# Editing a nanobody against a Spo0E-like protein

The target is a Spo0E-like sporulation regulatory protein from Caloranaerobacter azorensis: MDLLQSIRQAEIQLEVAESIFNHAEDPELIDIAIIDMLSAEKKLNRLRKLAKKEGVKSGNYITSFR

The starting binder is a nanobody, numbered sequentially along its chain: QVQLQESGGGLVQAGGSLRLSCAVSGISVSSAIMYWYRQAPGKQRELVAIIGSRGNTWYADSAKGRFTISRDNTKNTVYLQMDNLKPEDTAVYYCNALYNHFDYWGQGTQVTVSS

Co-folded model of the target and the binder:
Amino acid sequence: MDLLQSIRQAEIQLEVAESIFNHAEDPELIDIAIIDMLSAEKKLNRLRKLAKKEGVKSGNYITSFR
Amino acid sequence: QVQLQESGGGLVQAGGSLRLSCAVSGISVSSAIMYWYRQAPGKQRELVAIIGSRGNTWYADSAKGRFTISRDNTKNTVYLQMDNLKPEDTAVYYCNALYNHFDYWGQGTQVTVSS
């Protein structure tokens, strides 16, 4: 799996978790969604740093990370 | 163009209160998930509070019971009410919006709590 595909999958994970956070009513589901949001954030930060390090080839550069 | 601008920081005695504001333009605060982060000198940025699009909230353990996130949709502004402040709350506070897969950040506002 290439680096851009990994970034896209982490973004989807983040989107799904945020949708659950916004729409769920069960407090336990909301807590799980926040764990997933924070995990996806950390994954994105690491993947985007790696893309920046290798960005001479084809990475996505974003001027700020979460 | 999405812009976020924090204000309301300053110097306050321990036990005091401050209210931070995050004025938002370019998106509606009711359509985004809004975050407050803080970063103390020499430390990693940490998440403090979240307000979702339906008004649901979440707080980090360090903030629970002392901080309240809220918003005013007519002013398109998010707030962080900080009560019973402690010296360890000293940090630059940033608001952040996640909208349409992108993060938008303000410039930050300094909060300094003296003992």
């Amino acid at each position: 799996m290439d680096l851009l595909q990994s970034i896209r999958q982490a973004e989807i994970q983040l989107e799904v978790a945020e949708s659950i956070f916004n729409h769920a009513e069960d407090p336990e589901l909301i807590d799980i969604a926040i764990i997933d949001m924070l995990s996806a954030e950390k994954k994105l930060n690491r993947l985007r740093k790696l893309a920046k390090k290798e960005g001479v080839k084809s990475g996505n550069y974003i001027t700020s990370f979460r | 163009q999405v812009q976020l601008q924090e204000s309301g920081g300053g110097l306050v005695q321990a036990g005091g209160s401050l209210r931070l504001s995050c004025a938002v333009s370019g998106i509606s605060v009711s359509s985004a998930i809004m975050y407050w982060y803080r970063q103390a000198p020499g430390k990693q940025r940490e998440l403090v509070a979240i307000i979702g699009s339906r008004g649901n909230t979440w707080y980090a353990d360090s903030a629970k019971g002392r901080f309240t996130i809220s918003r005013d949709n007519t002013k398109n502004t998010v707030y962080l009410q900080m009560d019973n402040l402690k010296p360890e709350d000293t940090a630059v506070y940033y608001c952040n919006a996640l909208y349409n897969h992108f993060d938008y950040w303000g410039q930050g506002t300094q909060v300094t709590v003296s003992s």

The site is largely helical. The binder's CDR2 loop surrounds target Phe21 and Asn22, CDR1 meets target Glu18, Phe21 and Met37, and CDR3 reaches target Leu14, Glu15, Glu18 and the terminal Arg66.

All structures and binding effects here are computed, not measured. Each trial edits the binder's best design so far, called the baseline.

## 1. R54F/N56S

In CDR2, Arg54 and Asn56 touch target Asn22 and Phe21 respectively, each hydrogen bonding to that residue's backbone. Does predicted binding go down after R54F/N56S?

Yes, it drops, and no reliable pose emerges. Phenylalanine has no side-chain donor and serine has a short reach, so both backbone bonds may be lost.

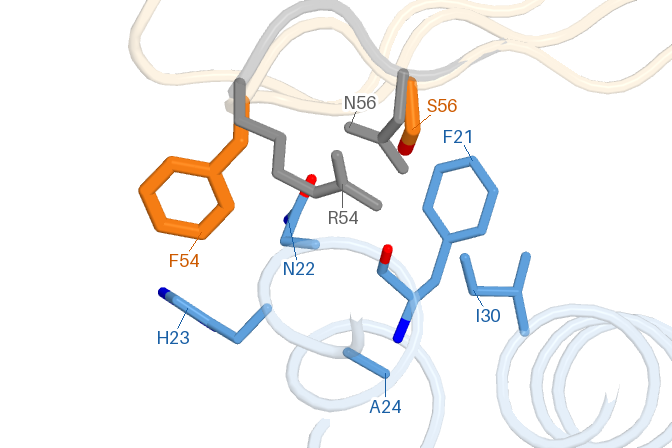
R54F/N56S overlaid on the baseline pose near target Phe21 and Asn22, with old side chains gray, new ones orange and target residues blue. Here and below, any dashes link polar atoms that lie close in one sampled model; a bond that most other predictions lack is treated as absent in the text.

## 2. N96P/L98I

In CDR3, Asn96 makes no lasting contact, while Leu98 rests against target Leu14 and Glu18. Is the nanobody predicted to be a worse binder after N96P/L98I?

No, it is about the same, and the baseline stays. Pro96 makes no lasting contact either, and Ile98 only grazes target Glu18. The leucine's exact fit seems dispensable in this pose.

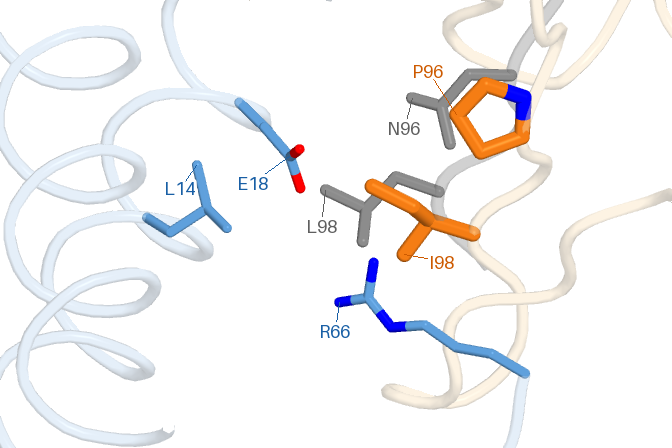
N96P/L98I with target Leu14, Glu18 and Arg66.

## 3. I33D/G52L/D103W

Ile33 in CDR1 lies against target Glu18 and Phe21, Gly52 in CDR2 brushes target Phe21 and Asn22, and Asp103 in CDR3 forms a salt bridge with target Arg66. What does I33D/G52L/D103W do to predicted affinity?

It reduces it, leaving no dependable pose. Aspartate may repel target Glu18, leucine may crowd CDR2, and tryptophan cannot form the salt bridge. Any of these could be responsible.

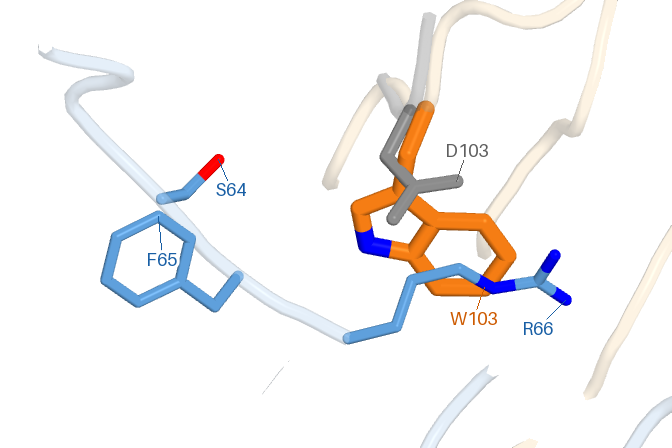
D103W overlaid on the baseline pose beside target Phe65 and Arg66.

## 4. I50D/L98Y/D103E

Ile50 in CDR2 touches target Phe21, Leu98 meets target Leu14 and Glu18, and Asp103 pairs with target Arg66. Does modelled binding fall with I50D/L98Y/D103E?

Yes, and the model cannot place the binder with confidence. Glu103 preserves the charge, so the likelier problems are an aspartate against the target's aromatic ring or the bulk of Tyr98.

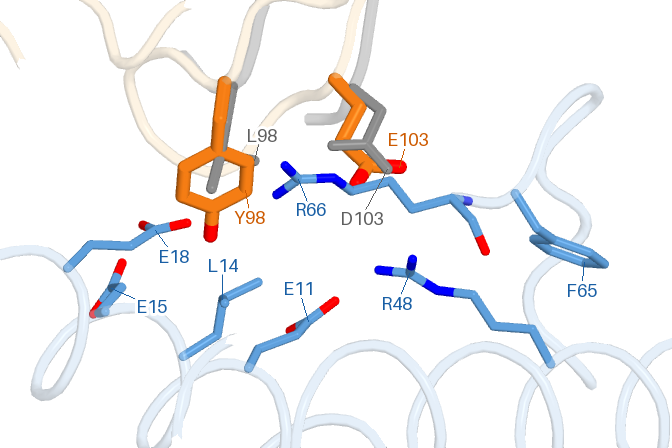
L98Y/D103E overlaid on the baseline pose near target Leu14, Glu18 and Arg66.

## 5. G52P/L98Y

Gly52 sits just off target Phe21 and Asn22, and Leu98 leans on target Leu14 and Glu18. Should we expect G52P/L98Y to make a poorer binder?

Yes, it is predicted to bind worse, with an uncertain pose. Tyr98 is shared with the previous trial, but proline could equally distort CDR2 by restricting a flexible backbone.

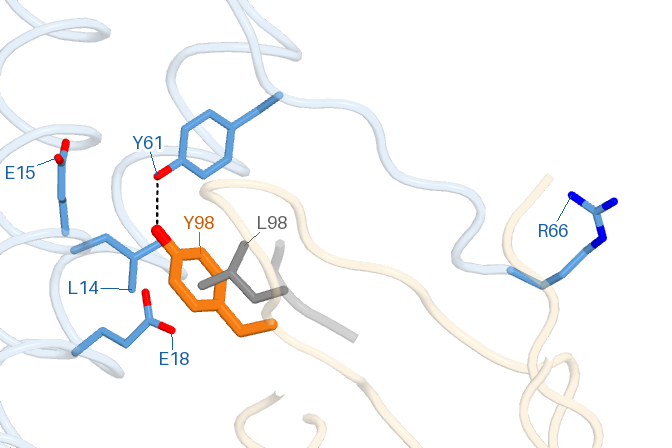
L98Y with target Leu14, Glu15 and Glu18.

## 6. I50L/R54M

Ile50 contacts target Phe21, and Arg54 bonds to the backbone of target Asn22. How does computed affinity respond to I50L/R54M?

It stays about level, so neither edit is kept. Leu50 touches target Phe21 and Ile34, Met54 lies along target Asn22, and the binder's Ile33 loses target Phe21. Nonpolar contact can apparently make up for the arginine's hydrogen bond.

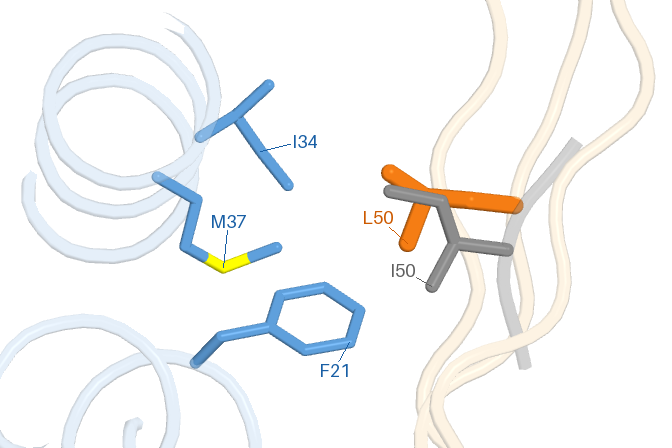
I50L with target Phe21, Ile34 and Met37.

## 7. I33Y/H101D

Ile33 rests on target Glu18 and Phe21, while His101 in CDR3 hydrogen bonds to target Glu15. Does I33Y/H101D weaken predicted binding?

Yes, and no convincing pose is found. Asp101 replaces a partner for target Glu15 with a like charge, a plausible cause, although the larger Tyr33 may also contribute.

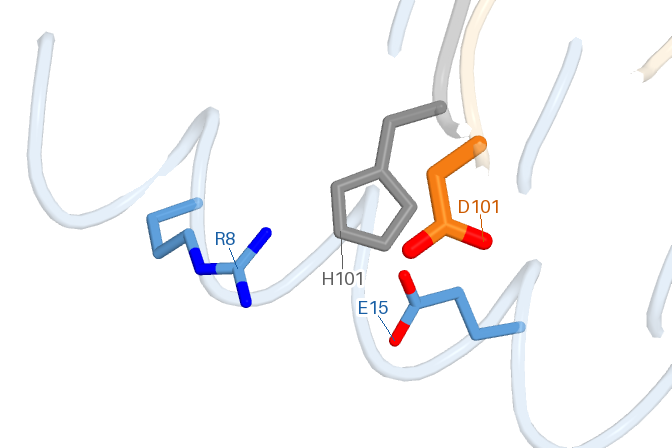
H101D overlaid on the baseline pose near target Arg8 and Glu15.

## 8. S53D/W58R

In CDR2, Ser53 hydrogen bonds to target Asn22 through both backbone and side chain, and Trp58 leans on target Ile34. Is the modelled binder worse after S53D/W58R?

No, it binds about as well, and the baseline stands. Asp53 keeps the bonds to target Asn22. Arg58 touches target Phe21, Pro27, Ile30 and Ile34 and forms a salt bridge with target Asp31. The contacts do not explain why this brings no gain.

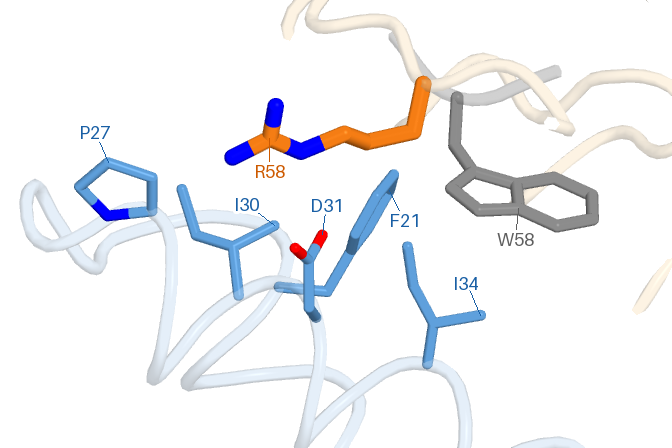
W58R with target Phe21, Pro27, Ile30, Asp31 and Ile34.

## 9. G52R/L98I

Gly52 skims target Phe21 and Asn22, and Leu98 touches target Leu14 and Glu18. What happens to predicted affinity with G52R/L98I?

It falls, and the pose becomes unreliable. Since L98I was tolerated in trial 2, suspicion rests on Arg52. There may be no room for a side chain where CDR2 approaches the target.

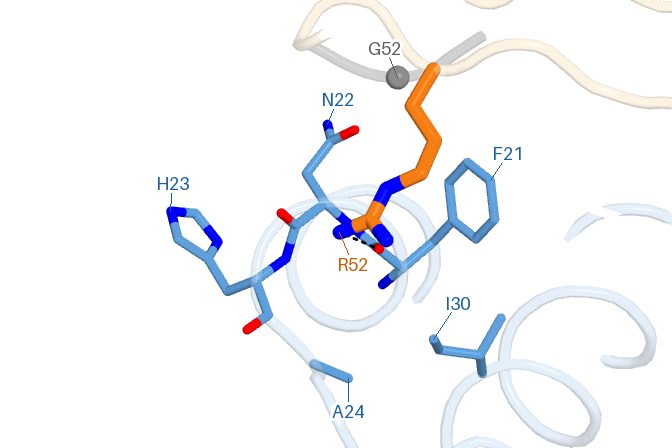
G52R with target Phe21, Asn22 and His23.

## 10. Y35R/W58A/F102Y

Tyr35 in CDR1 contacts target Met37, Trp58 contacts target Ile34, and Phe102 in CDR3 has no stable partner. Does computed binding go down after Y35R/W58A/F102Y?

No, it rises greatly, and this becomes the baseline. Arg35 forms a salt bridge with target Glu41, Tyr102 lies against target Arg48, and Ala58 only brushes target Phe21 and Ile34.

Elsewhere in the binder, Ile50 and Leu98 gain target Met37, Leu98 also reaches target Glu41, and Ile33 loses target Phe21. The new charge pair and the removal of a bulky ring may let the binder settle closer, but no edit can be credited alone.

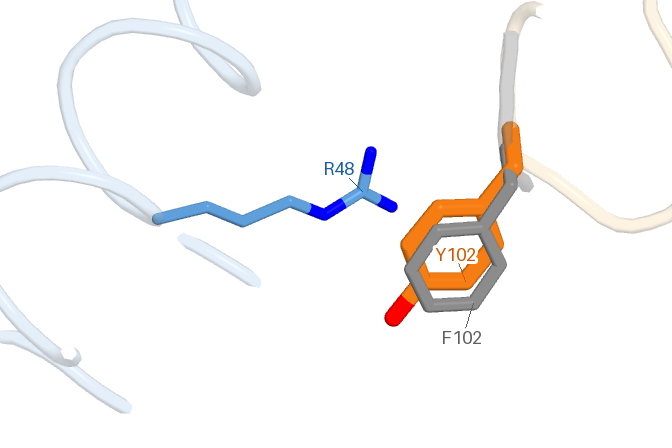
F102Y beside target Arg48, with the old binder overlaid on the new pose.

## 11. G52K/L98R

Gly52 remains close to target Phe21 and Asn22, while Leu98 now nestles against target Leu14, Met37 and Glu41. Is G52K/L98R predicted to give a worse binder?

Yes, far worse, with no trustworthy pose. Despite the nearby glutamate, Arg98 may fit poorly against the target's leucine and methionine, and Lys52 may crowd CDR2.

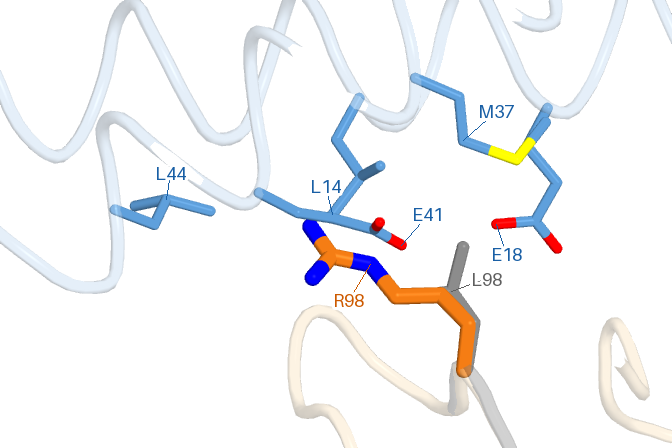
L98R overlaid on the baseline pose near target Leu14, Met37 and Glu41.

## 12. I33L/S53E

Ile33 now touches target Glu18 and Met37, and Ser53 hydrogen bonds to target Asn22. What does I33L/S53E do to modelled affinity?

It leaves it about the same, and the edits are dropped. Leu33 retains only target Glu18, and Glu53 holds target Asn22 through its backbone bond and packing.

The pose shifts: the binder's Arg35 gains a salt bridge with target Glu18 and its Tyr37 bonds to target Glu41, while Leu98 loses target Leu14, Met37 and Glu41. These gains and losses seem to cancel.

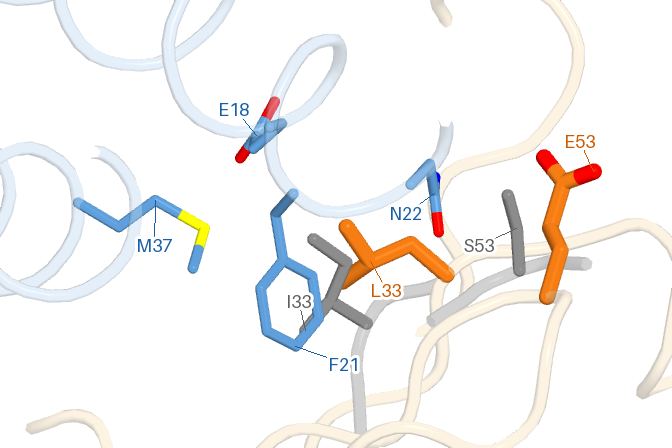
I33L/S53E with target Glu18, Phe21, Asn22 and Met37.

## 13. G52D/Y102P

Gly52 lightly touches target Phe21 and Asn22, and Tyr102 rests on target Arg48. Does predicted binding decline with G52D/Y102P?

Yes, steeply, and no clear pose remains. Proline removes the ring facing target Arg48 and may bend CDR3, while Asp52 adds bulk and charge to what appears to be a tight spot.

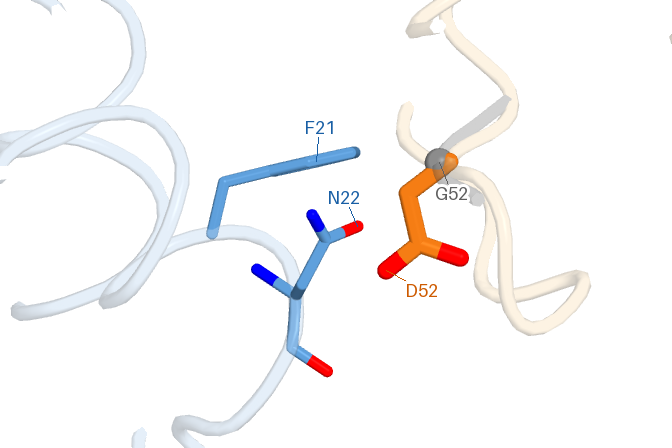
G52D overlaid on the baseline pose beside target Phe21 and Asn22.

## 14. I33W/Y102T

Ile33 meets target Glu18 and Met37, and Tyr102 meets target Arg48. Do we expect a weaker binder from I33W/Y102T?

Yes, it is predicted to bind worse. Trp33 spreads across target Ala17, Glu18, Phe21 and Met37, and the binder's Arg35 and Ile50 pick up target Met37 and Ile34 respectively. However, Thr102 has no steady partner and Leu98 loses target Glu41. The CDR3 losses may outweigh the added packing, or the tryptophan may itself fit awkwardly.

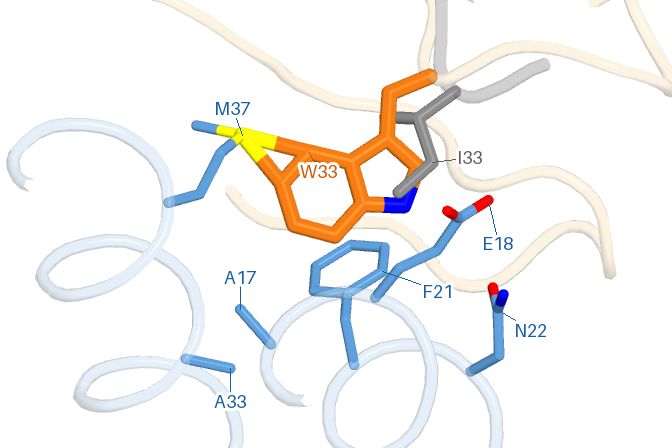
I33W with target Ala17, Glu18, Phe21 and Met37.

## 15. R54I/N56R

Arg54 bonds to the backbone of target Asn22, and Asn56 touches target Phe21 and bonds to its backbone. How does R54I/N56R change predicted affinity?

It raises it, and both edits enter the baseline. Ile54 lies against target Asn22. Arg56 hydrogen bonds to the backbones of target Phe21 and Ala24 while resting on target Phe21 and Ile30. Its length probably lets it reach carbonyls where the helix gives way to a loop, though the two edits are not separated.

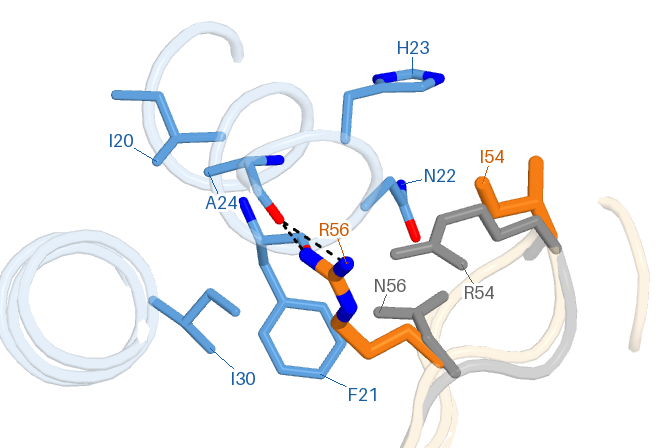
R54I/N56R with target Phe21, Asn22, Ala24 and Ile30.

## 16. G52Y/S53G/D103N

Gly52 borders target Phe21 and Asn22, Ser53 bonds to target Asn22, and Asp103 now sits against the like-charged target Glu41. Does modelled binding go down after G52Y/S53G/D103N?

Yes, by a large margin, with no credible pose. Asn103 should ease the repulsion, so the CDR2 edits are likelier causes: Tyr52 adds a large ring and Gly53 removes a bonding hydroxyl.

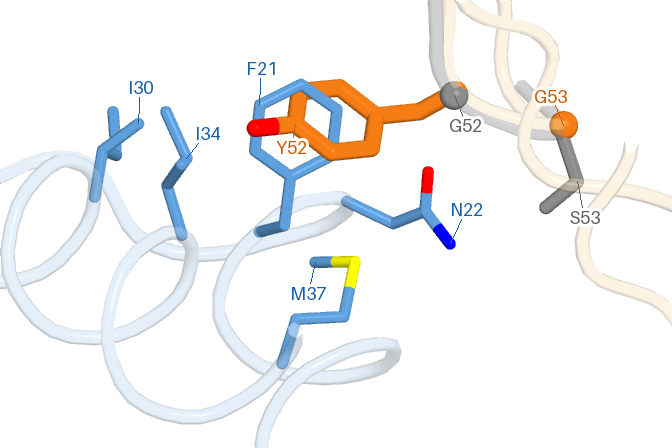
G52Y/S53G overlaid on the baseline pose near target Phe21 and Asn22.

## 17. I51F/R56V/A58V

In CDR2, Ile51 grazes target Phe21, Ala58 now rests on it, and Arg56 bonds to the backbones of target Phe21 and Ala24. Is the computed binder worse with I51F/R56V/A58V?

Yes, much worse, and its placement is uncertain. Valine cannot make the arginine's hydrogen bonds, and the larger Phe51 and Val58 may disturb the fit around target Phe21.

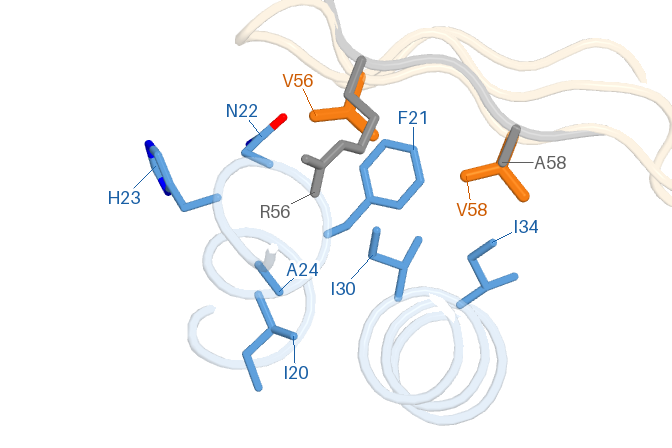
R56V/A58V overlaid on the baseline pose near target Phe21, Ala24 and Ile30.

## 18. I33T/D103S

Ile33 touches target Glu18 and Met37, and Asp103 lies against target Glu41. What does I33T/D103S do to expected affinity?

It raises it, and the variant becomes the baseline. Thr33 hydrogen bonds to target Glu18, and Ser103 to target Glu41. Each glutamate now faces a small hydroxyl donor and a like-charge pairing is gone, which plausibly explains the joint gain.

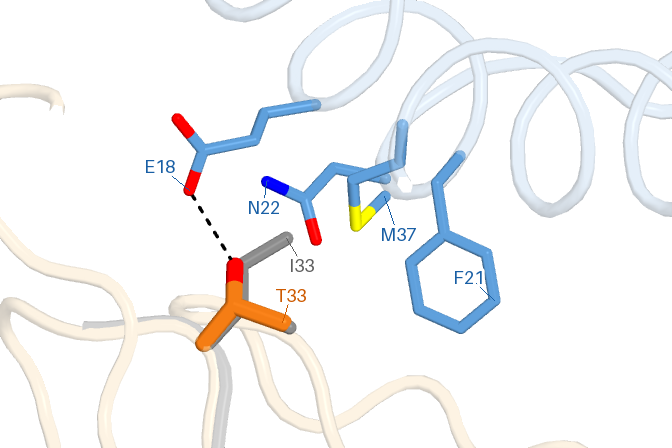
I33T with target Glu18, Phe21, Asn22 and Met37.

## What this target wants

The best design carries Y35R/W58A/F102Y, R54I/N56R and I33T/D103S. It is predicted to bind far better than the start, with a confidently modelled interface.

Its sequence is: QVQLQESGGGLVQAGGSLRLSCAVSGISVSSATMRWYRQAPGKQRELVAIIGSIGRTAYADSAKGRFTISRDNTKNTVYLQMDNLKPEDTAVYYCNALYNHYSYWGQGTQVTVSS

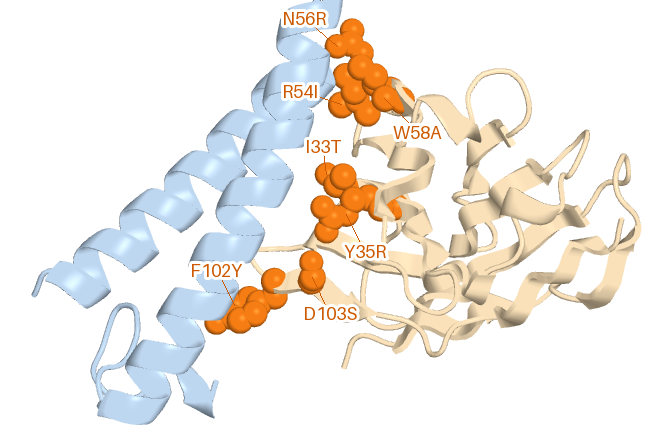
The final complex, with the target pale blue, the binder pale orange and side chains that differ from the start as orange spheres.

The predictions favor hydrogen-bond donors and positive charge opposite the target's glutamates: binder Thr33 for Glu18, Arg35 and Ser103 for Glu41, and His101 for Glu15. They favor nonpolar side chains on the patch formed by target Leu14, Phe21 and Met37, supplied by binder Ile50, Leu98 and a small Ala58, and an aromatic Tyr102 against target Arg48.

At the end of the target's helix, they favor binder Ser53 bonding to Asn22, Ile54 packing against it, and a long donor, Arg56, reaching the backbones of target Phe21 and Ala24.

They argue against replacing binder Gly52, since every variant that does so fares worse. They also disfavor acidic side chains facing the target's glutamates or Phe21, tyrosine or arginine at binder position 98, short side chains at 56, and loss of the ring at 102. Because edits always come in groups, each of these preferences remains an inference.